User: The target is the SCP domain-containing protein from Octopus bimaculoides.

Target sequence: MCHCSFLIGSLSDTEEYYMVSAHNTLRRRTNKQELKWSPYLSRWANYIIRCDEEYPGPRSAYTNFGKLFTSDRDKDQVLRVGNRKWYRRNCAVYHVVFQWGNEGYDVTRELQTGCRTPSDRDTCNHNTNIMADDIENVGCAALDCLNFKQLTCIYK

Starting binder: MSIAEELLEVLDDDDEDSREFAESLGDYLEDARERLRRRAADDGDDDDRDERVERYLRYVREILIDFAREVRRYLRRRR

The two are predicted to dock like this:
């Protein structure tokens, strides 16, 4: 079941699994060791997550910030089709992990590896953090904001 | 076959949670396709661009299938 309300320590066990599994799907494709979920890093992410600011994570860790925006098309569909389908489409914060991972693929140049300037406005910093060789753990938090859901992940 | 139907075959489950998961990944891929189609139209067309867009979508599709296989393992272990 998709849990769409994000409070302190708020990811469900299934959402935690989807989050770590999305990271590890990306890491396995580049032959990286799998990460483990860390409740400690998740609580830290929850402490720093904000809708309008990016507070730094621990000095010895990497931190990713990202957003899942509500589609205008989906807002119209809620009025027609009900809340459950809309929540299913707009609660999947692990989509942000795939957005981060796909920064390393340039559709115009067919780059396979190396995070060489994605074609959108995002930098390659998120993919670099996910693919770091010196991390073993990940923890994330999500927060409901006005027009988007915020995601913060910390790697150590 | 649609990506959602393929994902349901990979999950090998027909419950509501599996359907919601598969539909969510289908939505991700559809959104990615729409963004790329709009970008391609703005930049003009050449033969190589259309092929590169389709390769990217295949790359994303493979990632989503791999992810669904992990979710299947999780659901089987939990049960």
């Amino acid at each position: 079941m998709c849990h769409c309300s994000f409070l302190i320590g708020s990811l469900s066990d299934t959402e935690e699994y989807y989050m770590v599994s999305a990271h590890n799907t990306l890491r396995r494709r580049t032959n990286k060791q799998e990460l483990k979920w860390s409740p400690y890093l998740s609580r830290w992410a929850n402490y720093i997550i904000r809708c309008d600011e990016e507070y730094p994570g621990p000095r010895s860790a990497y931190t990713n910030f990202g957003k899942l925006f509500t589609s205008d098309r989906d807002k119209d569909q809620v009025l027609r089709v009900g809340n459950r389908k809309w929540y299913r489409r707009n609660c999947a914060v692990y989509h942000v992990v795939f957005q981060w991972g796909n920064e390393g693929y340039d559709v115009t140049r067919e780059l396979q590896t190396g995070c060489r300037t994605p074609s959108d406005r995002d930098t390659c910093n998120h993919n670099t953090n996910i693919m770091a060789d010196d991390i073993e753990n990940v923890g994330c938090a999500a927060l409901d904001c006005l027009n988007f859901k915020q995601l913060t992940c910390i790697y150590k | 076959m649609s990506i959602a139907e393929e994902l349901l075959e990979v999950l090998d489950d027909d419950d509501e949670d599996s359907r919601e998961f598969a539909e969510s990944l289908g939505d991700y891929l559809e959104d990615a396709r729409e963004r790329l189609r709009r970008r391609a139209a703005d930049d003009g067309d050449d033969d190589d661009r259309d092929e590169r867009v389709e390769r990217y979508l295949r790359y994303v599709r493979e990632i989503l299938i791999d992810f669904a296989r992990e979710v299947r393992r999780y659901l089987r272990r939990r049960r």

Reply: All structures and binding effects here are computed estimates that only experiments could confirm.

User: How do D to W at position 17 and R to T at position 39 affect the binder's recognition of the target?

Reply: Predicted recognition suffers badly, so the starting binder stays as the template. Binder D17 hydrogen-bonds to the backbone of target M1, whereas tryptophan lies against target Y18. Binder F21 loses Y18, suggesting that the bulky ring crowds it out, and binder S24 and F67 also lose contacts. Position 39 makes no lasting contact either way.

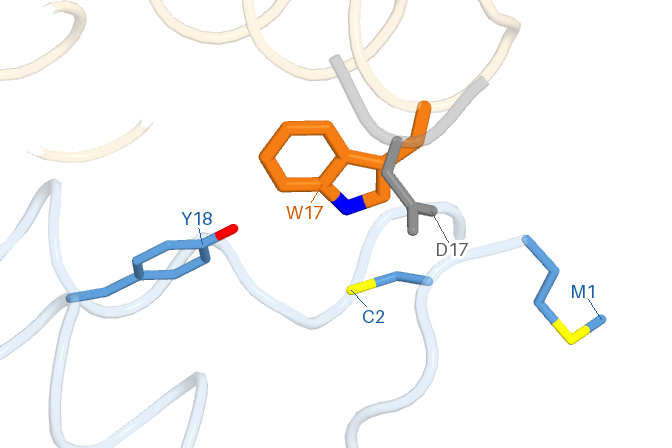
D to W at position 17 near target M1, C2 and Y18, with the old side chain gray, the new one orange and target residues blue. Only one of the repeated predictions is pictured each time, with dashes for its possible hydrogen bonds; some don't hold up in repeat predictions, and the text doesn't count them.

User: What do D to G at position 17 and E to K at position 62 do to affinity?

Reply: They reduce predicted affinity, and neither is kept. Glycine gives up the bond to target M1. Binder E62 forms a salt bridge with target R29, while lysine, positive like arginine, only grazes it. Either loss could matter.

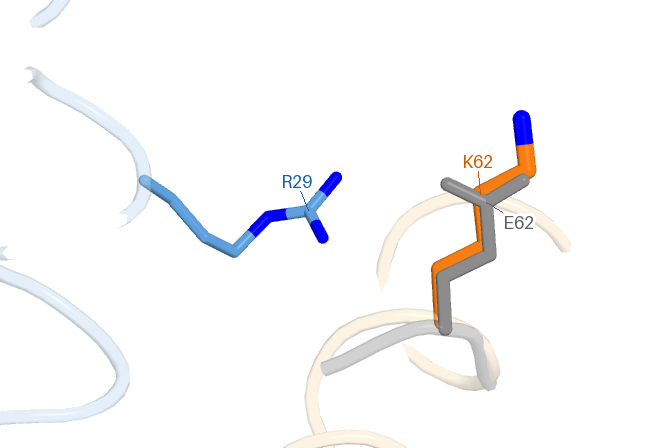
E to K at position 62, with target R29.

User: Evaluate L to V at position 25 and R to E at position 39 against the template.

Reply: This design probably matches the template, which stays. Binder L25 rests against target Y94, and valine meets H95 instead, so a smaller hydrophobic residue seems tolerated. Position 39 remains unengaged despite its reversed charge.

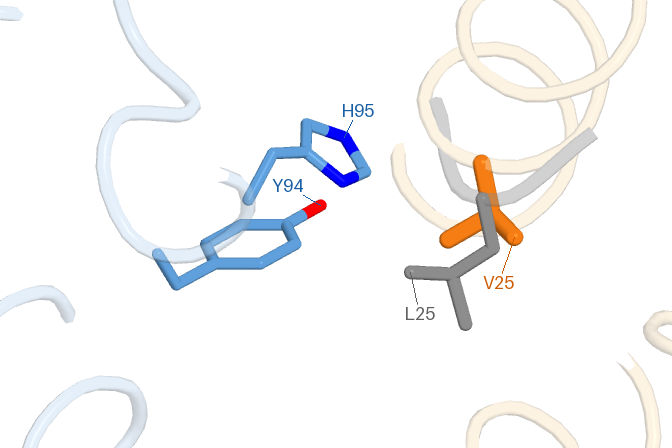
L to V at position 25, with target Y94 and H95.

User: Rate E to W at position 16 together with Y to M at position 74.

Reply: Harmful to binding, most likely, so both are dropped. Tryptophan lies against target R84 but cannot replace the salt bridge from binder E16. Methionine keeps target Y17 and reaches S21, but loses the tyrosine's contact with T14. This step cannot separate the two effects.

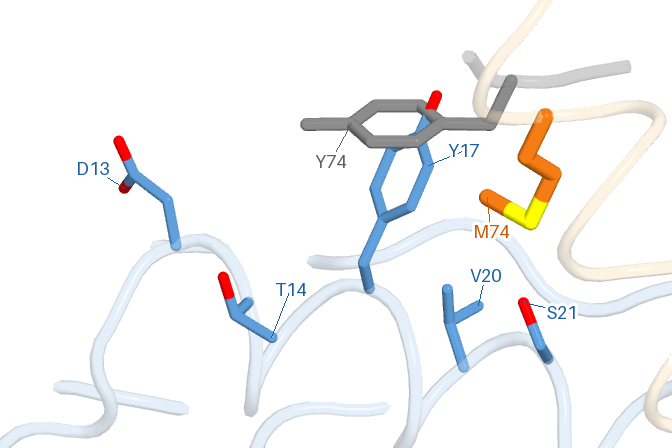
Y to M at position 74, with target T14, Y17 and S21.

User: How does recognition respond to F to Y at position 21, E to Q at position 30 and V to R at position 71?

Reply: It is predicted to suffer greatly, and the template stands. No reliable binding arrangement emerges, so the new contacts are unknown. In the template, binder F21 and V71 both touch target Y18, and binder E30 pairs with target R73. Added polarity around Y18 or the lost charge could be responsible.

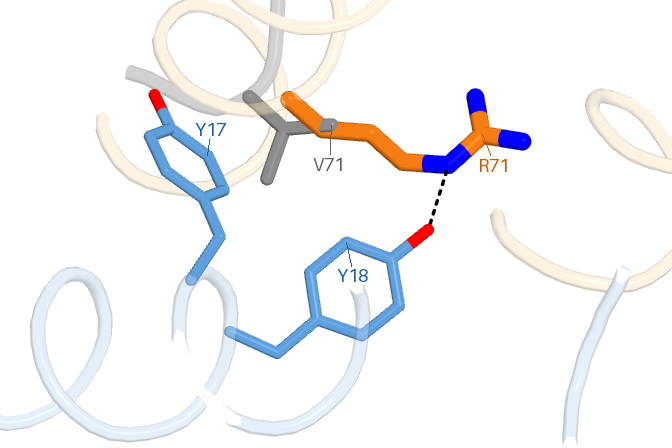
V to R at position 71, with target Y17 and Y18.

User: What happens to affinity with F to Y at position 21 and E to Y at position 62?

Reply: Predicted affinity falls sharply, and both are discarded. Again the binder cannot be placed with confidence. Tyrosine at 21 is common to both steps, hinting that its hydroxyl fits poorly near target Y18, but this design also removes the charge that pairs with target R29.

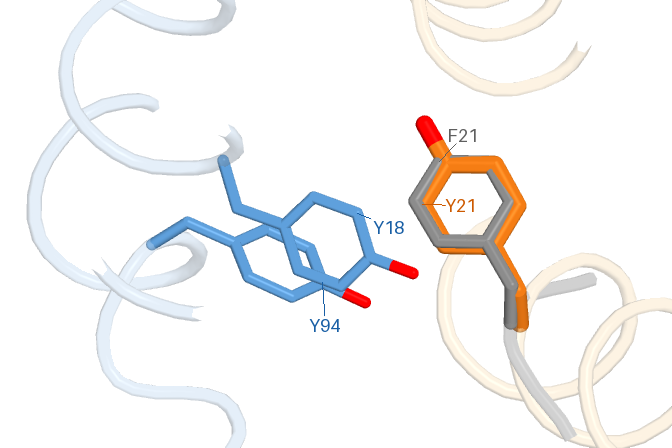
F to Y at position 21, with target Y18 and Y94.

User: Compare I to M at position 63 plus R to F at position 77 with the template.

Reply: They probably perform alike, so the template is unchanged. Methionine keeps the isoleucine's contacts with target R29 and F98, though not L26. Binder R77 only brushes target Y17, and phenylalanine has no stable partner, so little seems at stake there.

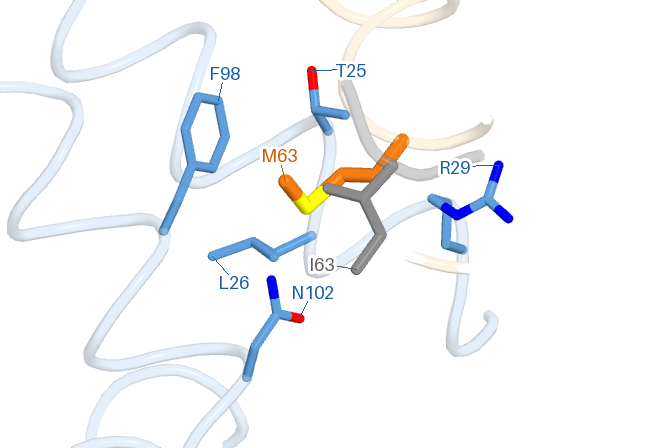
I to M at position 63, with target L26, R29 and F98.

User: How would you rate R to Q at position 55 with F to R at position 67?

Reply: Very harmful, according to the predictions, and neither is kept. The modelled complex is too uncertain to interpret. In the template, binder F67 nestles among target Y18, S21, A22, T25, Y94 and F98, a largely nonpolar pocket that probably resists a charge. Glutamine also cannot form the salt bridge that binder R55 makes with target E110.

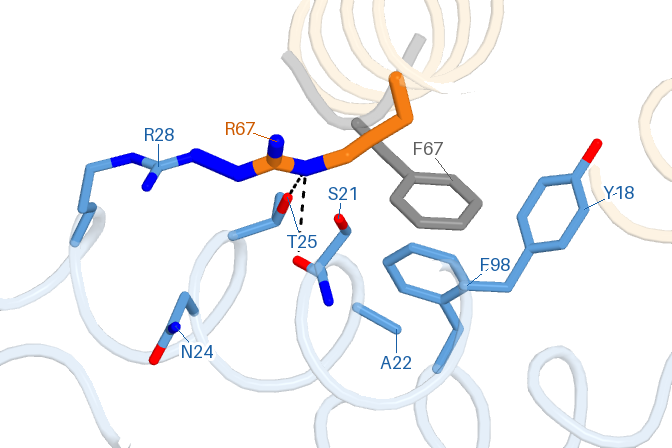
F to R at position 67, with target Y18, S21, A22, T25 and F98.

User: Help me understand the effect on recognition of R to Q at position 39 and F to L at position 67.

Reply: Predicted recognition suffers badly, so the template stays. Leucine retains only S21 and F98 of the target pocket, while the glutamine skims target Y105 and V107. The binder shifts, and its E20 and E23 lose their salt bridges to target R84 and R88. Hydrophobicity alone seems insufficient at 67; the pocket probably needs the broad ring.

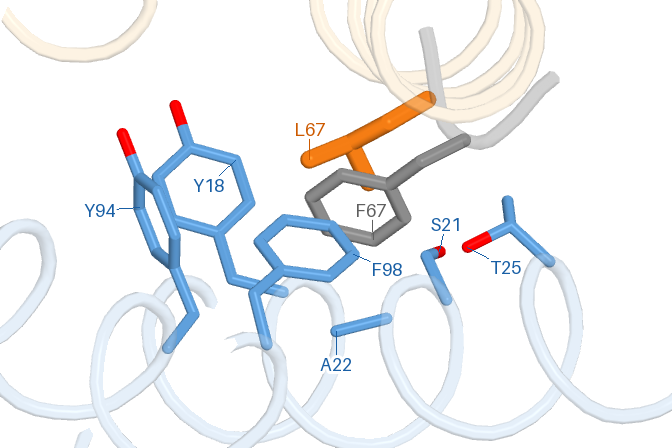
F to L at position 67, with target Y18, S21, Y94 and F98.

User: What do D to P at position 17, E to Q at position 20 and Y to E at position 28 do to affinity?

Reply: They lower it in the predictions and are not carried forward. Proline loses the bond to target M1, and glutamine loses the salt bridge to target R84. Binder Y28 touches target H95, F98 and Q99 and hydrogen-bonds to N102, whereas glutamate keeps only H95. Any of these losses could contribute.

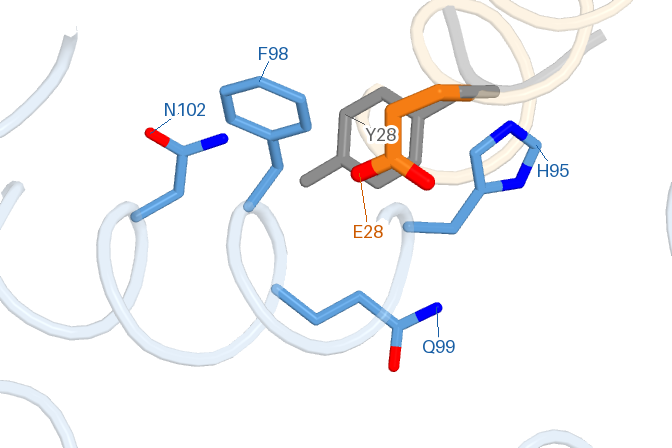
Y to E at position 28, with target H95, F98, Q99 and N102.

User: Evaluate A to Y at position 32 with I to M at position 63.

Reply: This design probably outperforms the template and takes its place. Binder A32 has no lasting contact, but tyrosine reaches target N102, lying against it and hydrogen-bonding to its backbone. Binder A40 also gains target V107. Methionine keeps target L26, R29 and F98, and since it appeared in an earlier neutral step, the tyrosine is the likelier source of the gain.

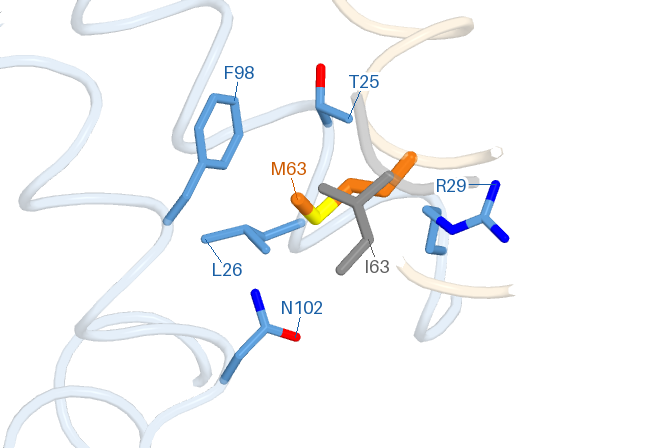
I to M at position 63, with target L26, R29, F98 and N102.

User: Rate Y to K at position 28, L to H at position 36 and Y to L at position 74.

Reply: Most likely very harmful, so none is kept. Lysine holds target H95 but loses F98 and N102, histidine loses the leucine's contact with target V107, and leucine at 74 keeps target Y17 without T14. The binder also moves. As with glutamate, a charged chain at 28 seems a poor replacement for a ring, though the blame may be shared.

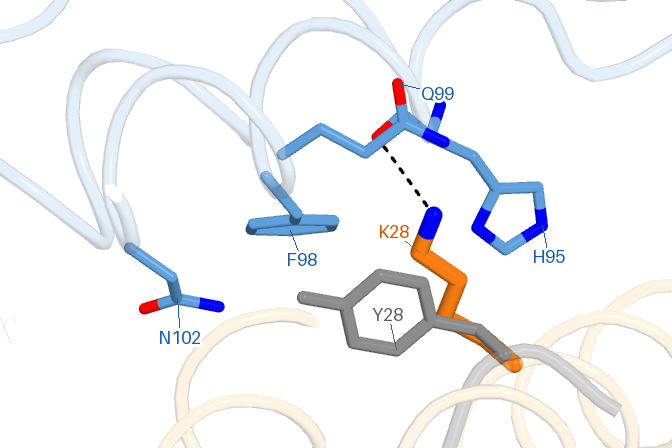
Y to K at position 28, with target H95, F98, Q99 and N102.

User: How is recognition affected by F to V at position 21, Y to F at position 28 and E to S at position 70?

Reply: Predicted recognition improves, and all three enter the template. Valine keeps target Y18 while releasing Y94. Phenylalanine covers target H95, F98 and Q99 without the tyrosine's hydrogen bonds. Serine replaces a salt bridge to target R28 with a hydrogen bond, and binder D66 switches from target R29 to R28 and gains T25. The contacts do not show which substitution helps.

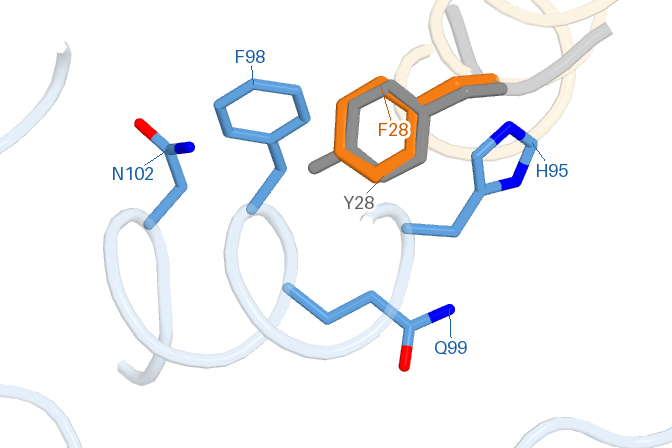
Y to F at position 28, with target H95, F98, Q99 and N102.

User: What do R to A at position 35 and M to K at position 63 do to affinity?

Reply: They cut predicted affinity steeply, so the template stands. Alanine gives up only a glancing contact with target Q99. Lysine gains a hydrogen bond to target N102 but loses F98 and brings a positive charge beside R29. That is the likelier problem, since isoleucine and methionine both reach F98 and are uncharged.

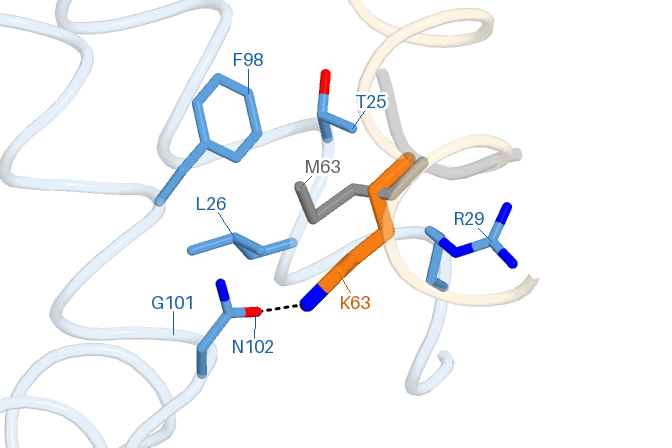
M to K at position 63, with target L26, R29, F98 and N102.

User: Evaluate S to H at position 24, L to E at position 25 and R to M at position 55.

Reply: This design probably falls far below the template and is dropped. Histidine reaches target R88 and A92 but loses the serine's side-chain bonds to Y94 and H95. Glutamate hydrogen-bonds to target Y94, yet puts a charge where hydrophobic leucine and valine are tolerated. Methionine loses the salt bridge to target E110. Each is a plausible cost.

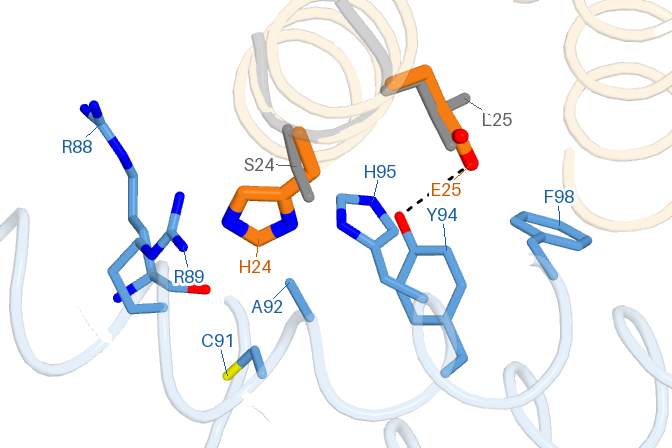
S to H at position 24 and L to E at position 25, with target R88, A92, Y94 and H95.

User: Rate F to Y at position 28 with Y to H at position 56.

Reply: Neutral for binding, most likely, so the template stays. Tyrosine at 28 regains hydrogen bonds to target N102 and the F98 backbone but loses H95. Histidine keeps target Y105 while giving up N102. These changes may offset each other, and either ring appears acceptable at 28.

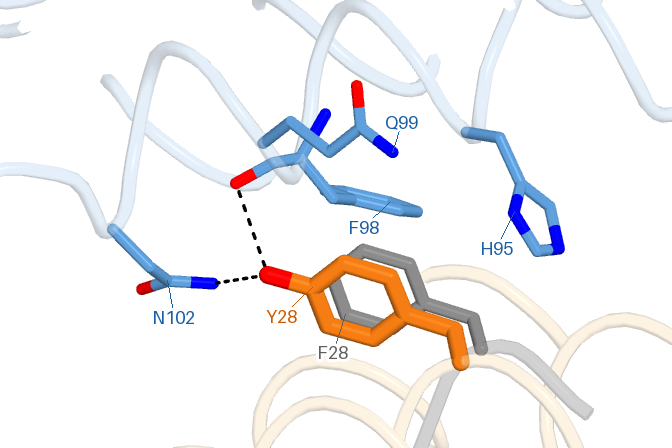
F to Y at position 28, with target H95, F98, Q99 and N102.

User: Which design is best overall, and what does this target want?

Reply: The best carries V21, F28, Y32, M63 and S70. It is predicted to bind far better than the start, with a confidently modelled interface.

Final binder: MSIAEELLEVLDDDDEDSREVAESLGDFLEDYRERLRRRAADDGDDDDRDERVERYLRYVREMLIDFARSVRRYLRRRR

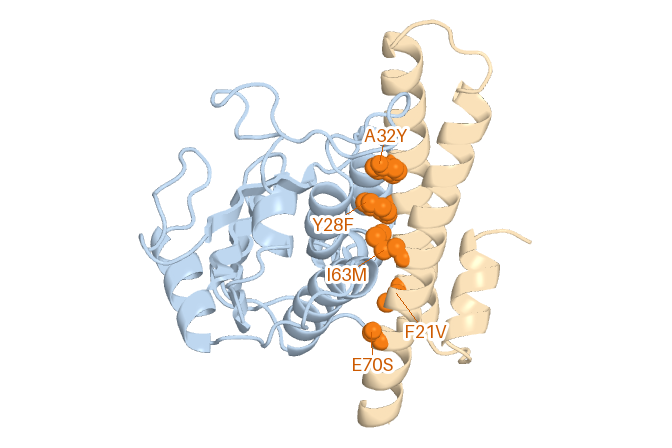
The whole final complex, with the target pale blue, the binder pale orange and side chains that differ from the start as orange spheres.

The predictions favor a hydrophobic core on the binder's second and third helices: phenylalanine at 67 in the pocket bounded by target Y18, Y94 and F98, an aromatic ring at 28, and methionine or isoleucine at 63. Nonpolar residues suit binder positions 21, 25 and 71, while tyrosines at 32 and 74 reach target N102 and T14.

Around that core, they favor keeping binder S24 for target Y94 and H95, binder D17 for target M1, binder R55 for target E110, and acidic side chains facing the target's arginines, although serine serves at 70.

Designs fare worse with charges at binder positions 25, 28, 63, 67 or 71, leucine at 67, or tyrosine at 21. Because every step combines substitutions, these preferences remain inferences.